# Refining a minibinder against a Mesorhizobium phosphohydrolase-associated protein

The target was a phosphohydrolase-associated domain-containing protein from an unclassified Mesorhizobium.

Target sequence: MPMGRLTKGVFNPDEIEVLSRVFAATSAANETEEQKEHRASRIIANYMAGITDERELIELSRKPLGR

Starting binder: SKEELEKIKEKLKKAIKETKDEKDREDYKRILKIVEELIKEINSPEGKRKAKERFIRFMKDIRTPNTEIYIILIEILAALQ

None of these binders was made or assayed, so every structure and binding effect is a prediction.

## Helix 4 of the binder

Trial 1 introduced p.Ile71Gln and p.Ala78Tyr into the starting binder, and predicted affinity was far lower. Both positions lie in helix 4, where Ile71 had rested against the target's Glu37 and Ala40, and Ala78 against its Ser20, Phe23 and Ala24. The variant had no reliable pose. Tyrosine may have been too large for a space that fitted a methyl group, although the polar glutamine could also have been responsible.

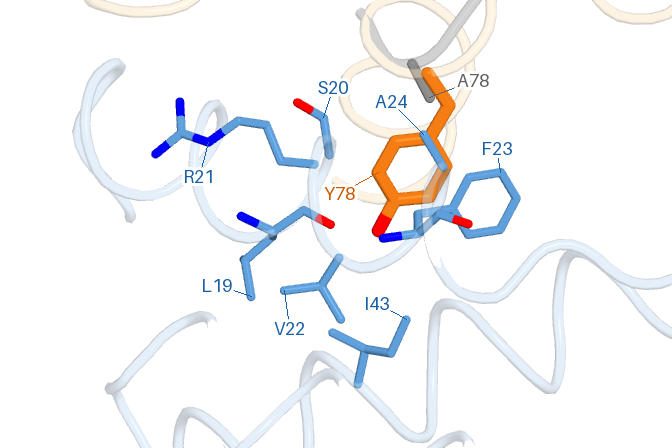
The p.Ala78Tyr variant is overlaid on the starting pose near target Ser20, Phe23 and Ala24, with the old side chain gray, the new one orange and target residues blue. Throughout, dashed lines are the polar contacts of just the one model drawn; some don't hold up in repeat predictions, and the text doesn't count them.

Trial 2, p.Ala78Met with p.Gln81His, was predicted to bind much worse. Gln81, at the binder's C-terminus, had formed a hydrogen bond to target Ser20. No dependable complex emerged to show whether histidine could replace it, or whether the long methionine crowded the site of Ala78.

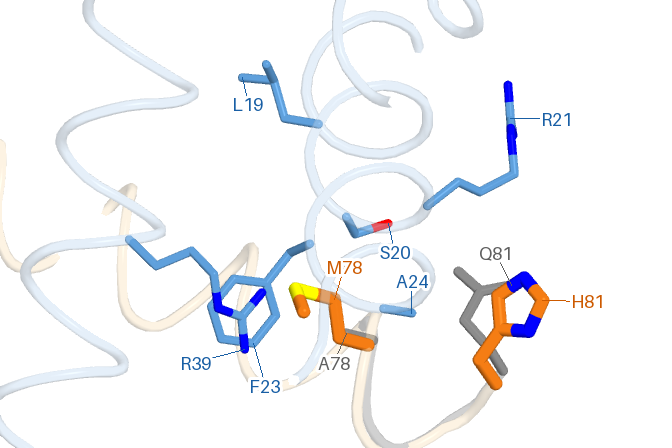
Mutations p.Ala78Met and p.Gln81His are overlaid on the starting pose beside target Ser20, Phe23 and Ala24.

In trial 3, p.Met59Ile and p.Thr67Gln were together predicted to be neutral. In helix 3, isoleucine kept methionine's contact with target Ile16. At the start of helix 4, Thr67 had hydrogen-bonded to the backbone of target Thr7, whereas the longer glutamine bonded to target Ser41, and the binder shifted position. One polar contact seemed to have been traded for another, and the starting design remained the current lead.

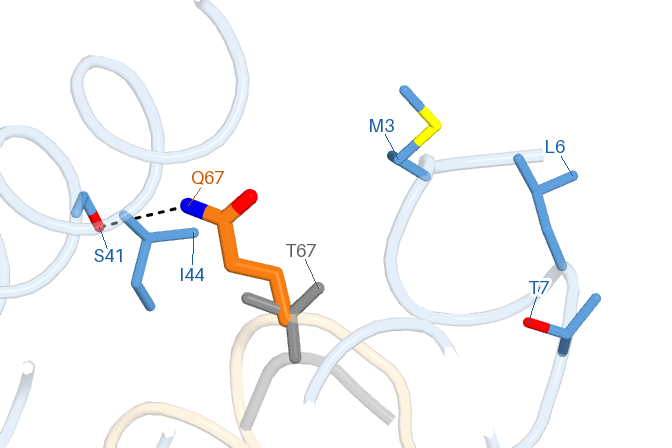
Position 67 is shown with p.Thr67Gln, near target Thr7, Ser41 and Ile44.

Trial 4 combined p.Asn66Glu with p.Ile74Val and was predicted to diminish binding sharply. Asn66, in the loop before helix 4, had no lasting contact with the target, but Ile74 sat among the target's Leu19, Ser20, Phe23 and Ile44. Valine is one carbon shorter and may have underfilled this largely hydrophobic pocket. With the variant's placement uncertain, the added negative charge could not be excluded as a cause.

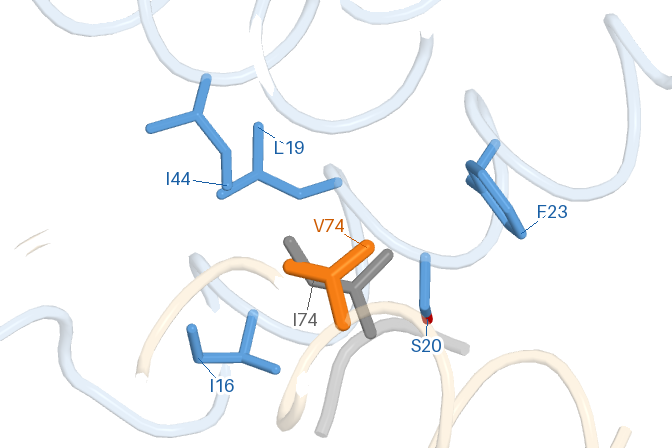
Target Leu19, Ser20, Phe23 and Ile44 surround p.Ile74Val.

The pair in trial 5, p.Ile74Leu and p.Ala78Pro, was predicted to be strongly deleterious, and gave no credible pose. Leucine matches isoleucine in size but branches differently. Proline lacks the amide hydrogen that a helix needs, so it may have distorted the stretch facing target Ser20 and Phe23.

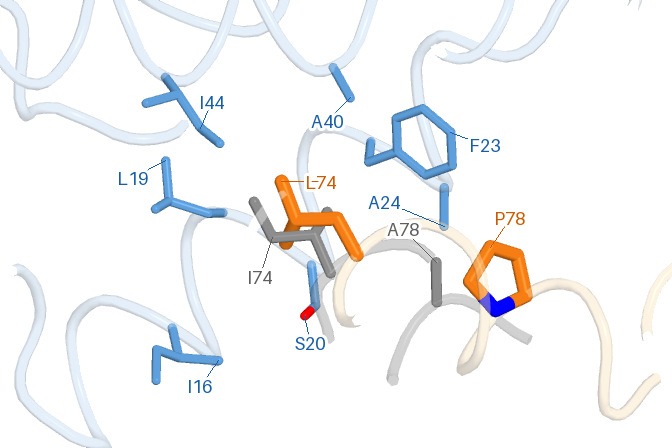
Mutations p.Ile74Leu and p.Ala78Pro appear with target Leu19, Ser20, Phe23 and Ala24.

With p.Tyr70Leu and p.Ile71Asn, trial 6 had far lower predicted affinity. Tyr70 had lain against the target's Phe11 and Ile16 while hydrogen-bonding to the backbone of its Gly9 and Phe11. Leucine has neither the ring nor the hydroxyl, and asparagine offers less nonpolar surface than Ile71. Either loss might explain why the binder could no longer be placed with confidence.

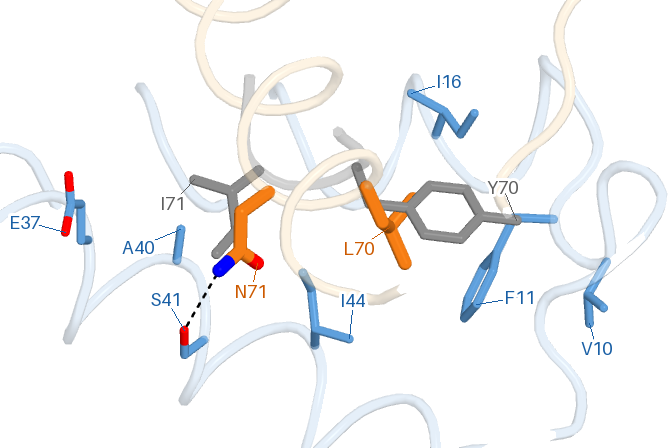
Mutations p.Tyr70Leu and p.Ile71Asn face target Phe11, Ile16, Glu37 and Ala40.

Trial 7 made p.Leu73Trp and p.Ile74Val, and predicted affinity was essentially unchanged. Leu73 had made no persistent contact, and tryptophan only grazed target Ile16. Val74 kept the target's Leu19, Ser20 and Phe23, exchanging Ile44 for Ile16, while binder Ile71 lost target Glu37 and binder Gln81 lost its hydrogen bond. Valine was thus tolerable in this setting, unlike in trial 4, perhaps because its bulky neighbour compensated. The pair was not retained.

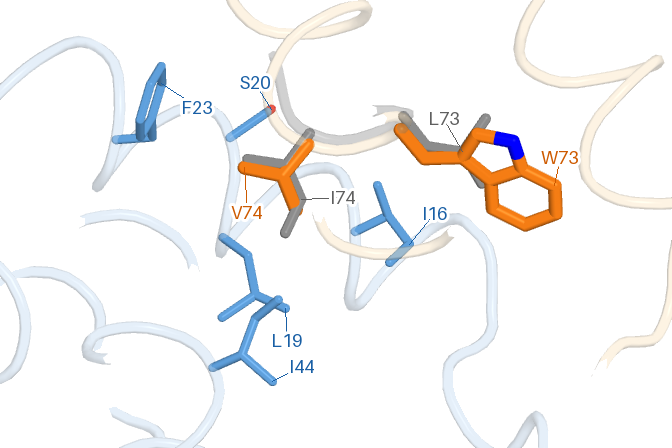
Mutations p.Leu73Trp and p.Ile74Val are drawn with target Ile16, Leu19, Ser20 and Phe23.

## The target's charged patch and neighbouring pocket

Trial 8 paired p.Thr67Gln with p.Glu75Met and was predicted to boost binding. Gln67 again bonded to target Ser41. Glu75, in helix 4, had touched target Phe23 while holding its negative charge near target Glu33. Methionine removed that repulsion and lay against the target's Phe23 and Lys36. Binder Lys7 gained a salt bridge to target Glu33, and the backbone of Ile74 gained a hydrogen bond to target Ser20 as Gln81 lost its own.

Since p.Thr67Gln had belonged to a pair predicted to be neutral, methionine was the likelier contributor, though it was never tried alone. Both mutations entered the current lead.

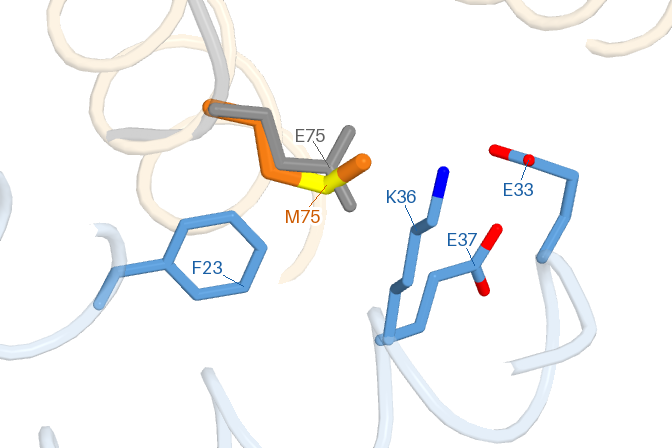
Target Phe23, Glu33, Lys36 and Glu37 are shown around p.Glu75Met.

Trial 9 brought in p.Leu73Lys, p.Ile74Leu, p.Met75Ala and p.Ala78Ser, and the variant was predicted to bind far worse than the current lead. Ile74, Met75 and Ala78 had all touched target Phe23, so its surroundings were reshaped, trimmed and made more polar at once, while lysine added a charge near target Ile16. No trustworthy pose remained to separate these effects.

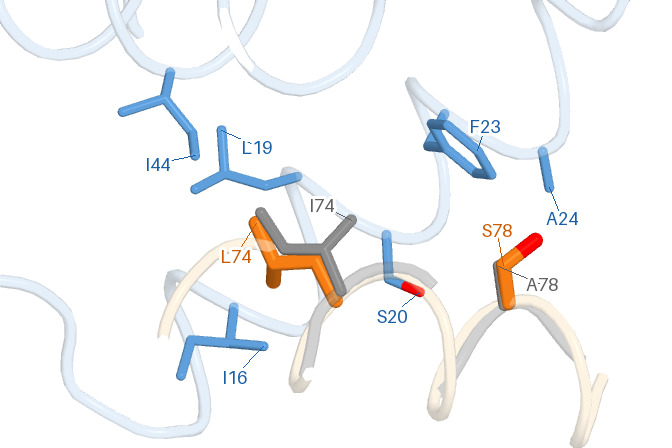
Mutations p.Ile74Leu and p.Ala78Ser are superimposed on the current lead's pose near target Leu19, Ser20 and Phe23.

Predicted affinity was also much lower in trial 10, which carried p.Glu4Gln, p.Lys11Arg, p.Ile74Val and p.Leu77Phe. In helix 1, Gln4 gave up glutamate's salt bridge to target Lys36, along with its unfavourable closeness to target Glu33, while Arg11 preserved lysine's bridge to target Glu37. In helix 4, Val74 no longer reached target Ile44, and Phe77 kept leucine's contacts with target Glu17 and Ser20 but lost Ile16. Looser hydrophobic packing was a plausible cause.

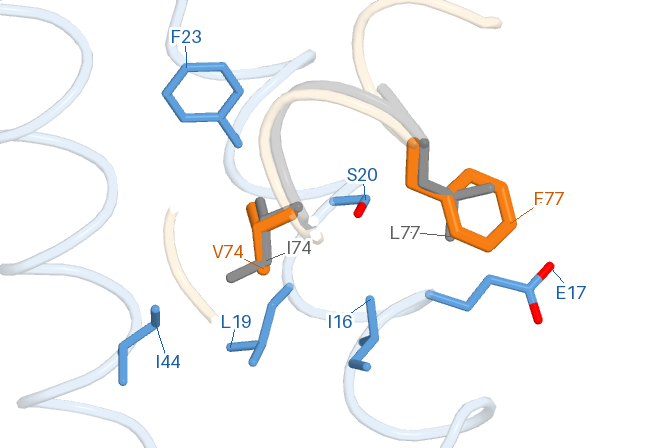
Mutations p.Ile74Val and p.Leu77Phe appear beside target Ile16, Glu17, Leu19, Phe23 and Ile44.

In trial 11, the combination of p.Lys11Arg, p.Met59Ser, p.Leu73Ile and p.Ile74Ala was predicted to be highly deleterious. Arg11 and Ile73 behaved much like the residues they replaced. However, Ser59 only skimmed target Ile16, where methionine had covered both Pro13 and Ile16, and Ala74 scarcely reached target Ser20 and Phe23. Shrinking these side chains probably left two nonpolar patches poorly covered.

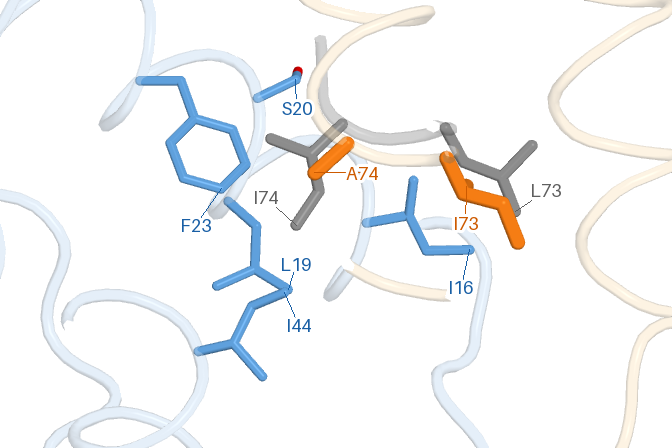
Mutations p.Leu73Ile and p.Ile74Ala are shown with target Ile16, Leu19, Ser20, Phe23 and Ile44.

Trial 12 tested p.Lys11Arg with p.Met59Ile, which together were predicted to be beneficial. Arg11 maintained the salt bridge to target Glu37, and Ile59 maintained the packing on target Pro13 and Ile16. Elsewhere, binder Met75 gained contact with target Glu37, and binder Tyr70 lost its hydrogen bond to target Gly9. These small differences did not clearly account for the result. Both mutations were carried forward.

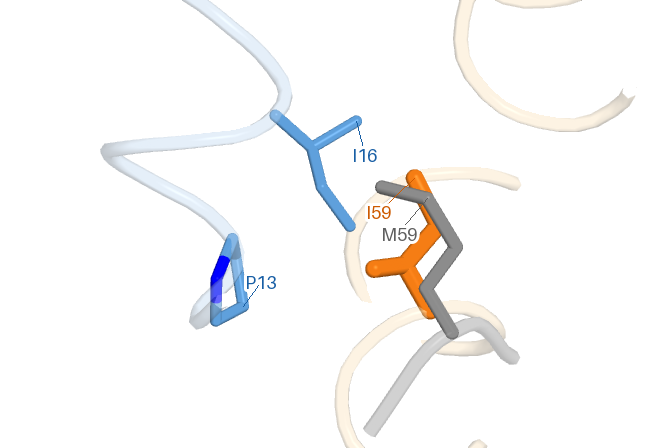
Target Pro13 and Ile16 are drawn next to p.Met59Ile.

Trial 13 combined the reversion p.Arg11Lys with p.Pro65Glu and was predicted to bind about equally well. Lysine bridged to target Glu37 just as arginine had, suggesting that either positive residue could serve. Glu65, in the loop before helix 4, brushed target Val10 as well as the Gly9 that proline had skimmed, and binder Tyr70 bonded to the backbone of target Phe11. The current lead was left unchanged.

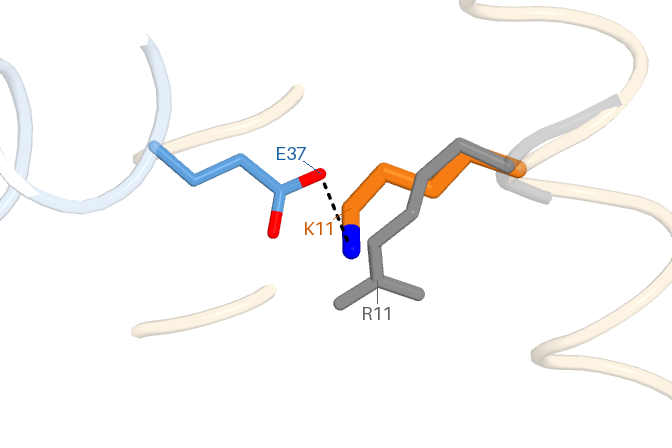
The reversion p.Arg11Lys is shown opposite target Glu37.

## The centre and rim of the interface

Trial 14, p.Tyr70Phe with p.Ile71Pro, was predicted to diminish binding greatly. Phenylalanine kept the target's Phe11 and Ile16 but exchanged Val10 for Ile44. Proline retained target Ser41 and gained Ile44 while losing Glu37 and Ala40. Farther away, binder Glu4 lost its salt bridge and Ile59 left target Pro13. Proline may have disturbed helix 4 and the seating of the whole binder, although removal of the tyrosine hydroxyl could also have mattered.

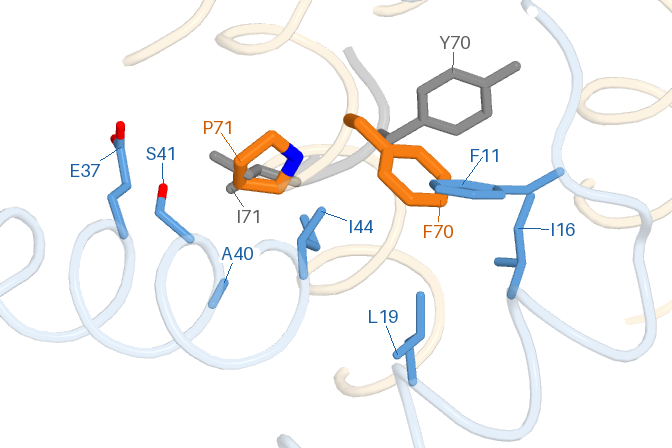
Mutations p.Tyr70Phe and p.Ile71Pro lie near target Phe11, Ile16, Ala40, Ser41 and Ile44.

The mutations in trial 15 were p.Lys7Arg, p.Asn66His, p.Ile74Asn and p.Gln81Ser, and predicted affinity was far lower. Asn66 and Gln81 had made little or no contact, and arginine kept the charge with which Lys7 had paired with target Glu33. Suspicion therefore fell mainly on Asn74, a polar amide in place of the hydrocarbon against target Leu19, Phe23 and Ile44. The model was too uncertain to confirm this.

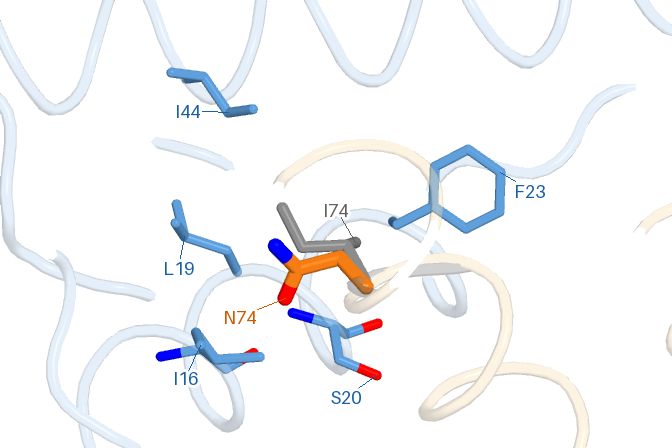
Mutation p.Ile74Asn is overlaid on the current lead's pose among target Leu19, Ser20, Phe23 and Ile44.

Trial 16 introduced p.Asn66Ser, p.Tyr70Phe, p.Ile74Trp and p.Ala78Trp, and was predicted to bind much worse. Ile74 and Ala78 had sat a helical turn apart, close against target Ser20 and Phe23. Two indole rings probably could not fit there, though the lack of a reliable pose left the other mutations' roles unknown.

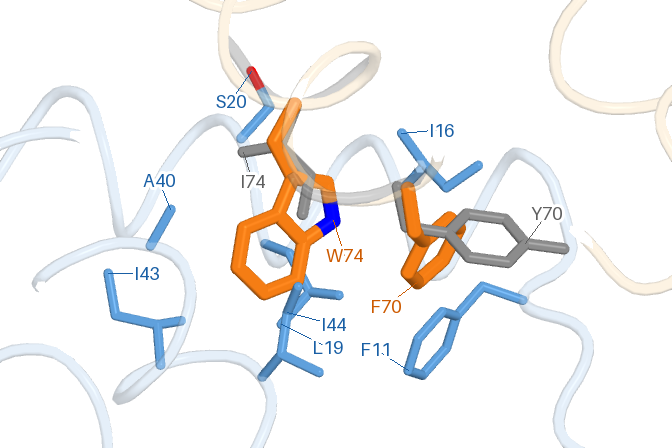
Mutations p.Tyr70Phe and p.Ile74Trp are superimposed on the current lead's pose by target Phe11, Ile16, Leu19 and Ile44.

For p.Glu4Arg, p.Lys7Arg, p.Arg11Trp and p.Gln81Glu in trial 17, predicted affinity was again much lower. Arg4 lost the salt bridge to target Lys36 and merely grazed target Ser27. Arg7 lost the bridge to target Glu33 yet stayed near the like-charged Lys36. Trp11 touched and hydrogen-bonded to target Glu37 but could not pair with its charge, and Glu81 made no lasting contact. The loss of helix 1's salt bridges was the likeliest explanation.

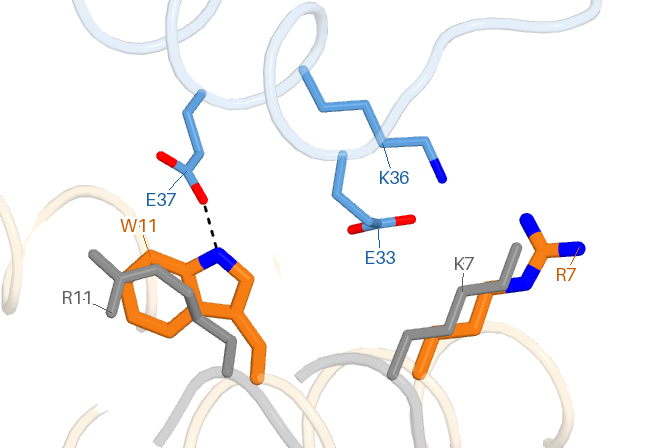
Mutations p.Lys7Arg and p.Arg11Trp face target Glu33, Lys36 and Glu37.

Trial 18 made p.Ile59Leu, p.Lys60Ala, p.Pro65Asp and p.Ile76Val, and the variant was predicted to bind better. Leu59 still covered target Pro13 and Ile16, whereas Ala60 kept only a trace of lysine's contact with Pro13. Asp65 lightly touched the target's Lys8, Gly9 and Val10, and position 76 still made no regular contact. Binder Tyr70 regained its bond to the backbone of target Phe11, and binder Leu73 settled onto target Ile16.

A closer fit around target Ile16, or attraction between Asp65 and target Lys8, may have helped, but no single mutation could be credited. All four joined the current lead.

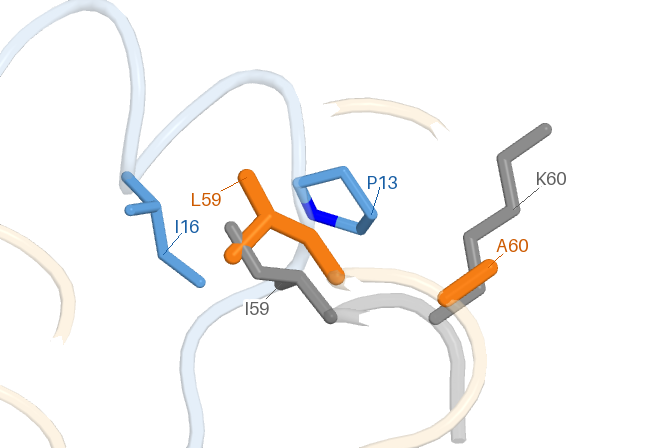
Mutations p.Ile59Leu and p.Lys60Ala are shown beside target Pro13 and Ile16.

In trial 19, p.Ile56Lys with p.Ile71Asn was predicted to be deleterious. Lys56, in helix 3, kept isoleucine's contact with target Glu17 and added a salt bridge to it. Asn71 stayed against target Ala40, but lost Glu37 and hydrogen-bonded to Ser41 instead of packing on it. Binder Gln67 moved its bond to the backbone of that serine, and binder Leu73 lost its packing on target Ile16. The new polar contacts apparently did not repay the lost packing, and neither mutation was kept.

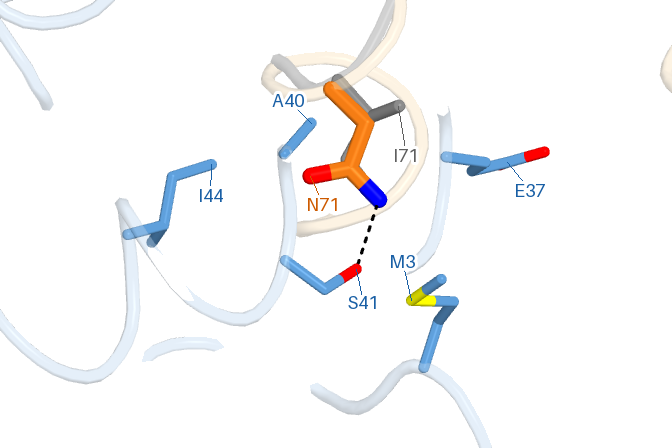
Mutation p.Ile71Asn is drawn with target Glu37, Ala40, Ser41 and Ile44.

## The resulting interface

The best design came from trial 18. It had a confidently modelled interface and was predicted to bind far better than the starting binder, from which it differed by p.Lys11Arg, p.Met59Leu, p.Lys60Ala, p.Pro65Asp, p.Thr67Gln, p.Glu75Met and p.Ile76Val.

Final binder: SKEELEKIKERLKKAIKETKDEKDREDYKRILKIVEELIKEINSPEGKRKAKERFIRFLADIRTDNQEIYIILIMVLAALQ

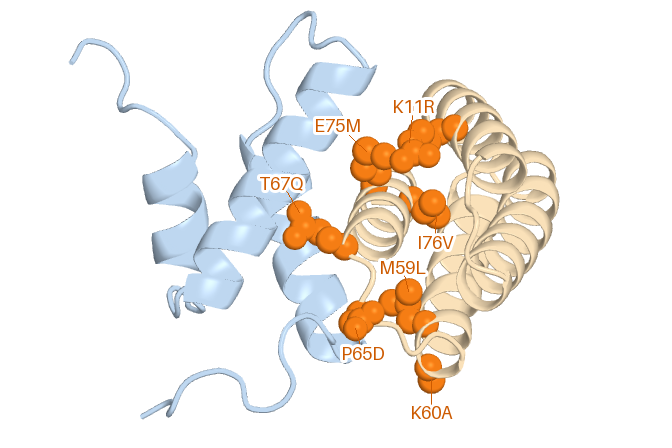
The final complex shows the target in pale blue, the binder in pale orange and the side chains changed from the start as orange spheres.

The predictions favoured a closely fitting, mostly hydrophobic helix 4. At its centre they preferred Ile74 against the target's Leu19, Ser20, Phe23 and Ile44, with valine tolerated only alongside Trp73. Around it they favoured aromatic Tyr70 on target Val10, Phe11 and Ile16, nonpolar Ile71 on target Glu37, Ala40 and Ser41, and small Ala78 against target Ser20 and Phe23. Uncharged Met75 suited the space between target Phe23 and the acidic residues nearby. Binder Leu59 and Leu73 covered target Ile16, while Ile56 and Leu77 rested on target Glu17.

At the rim, the favoured designs had Gln67 bonding to target Ser41, Lys7 paired with target Glu33, and arginine or lysine at position 11 paired with target Glu37.

Although the mutations always came in groups, the predictions argued against proline in helix 4, anything larger than alanine at binder position 78, polar residues at 71 or 74, very small or very large residues at 74, an acid at 75, and dismantling the salt bridges of helix 1.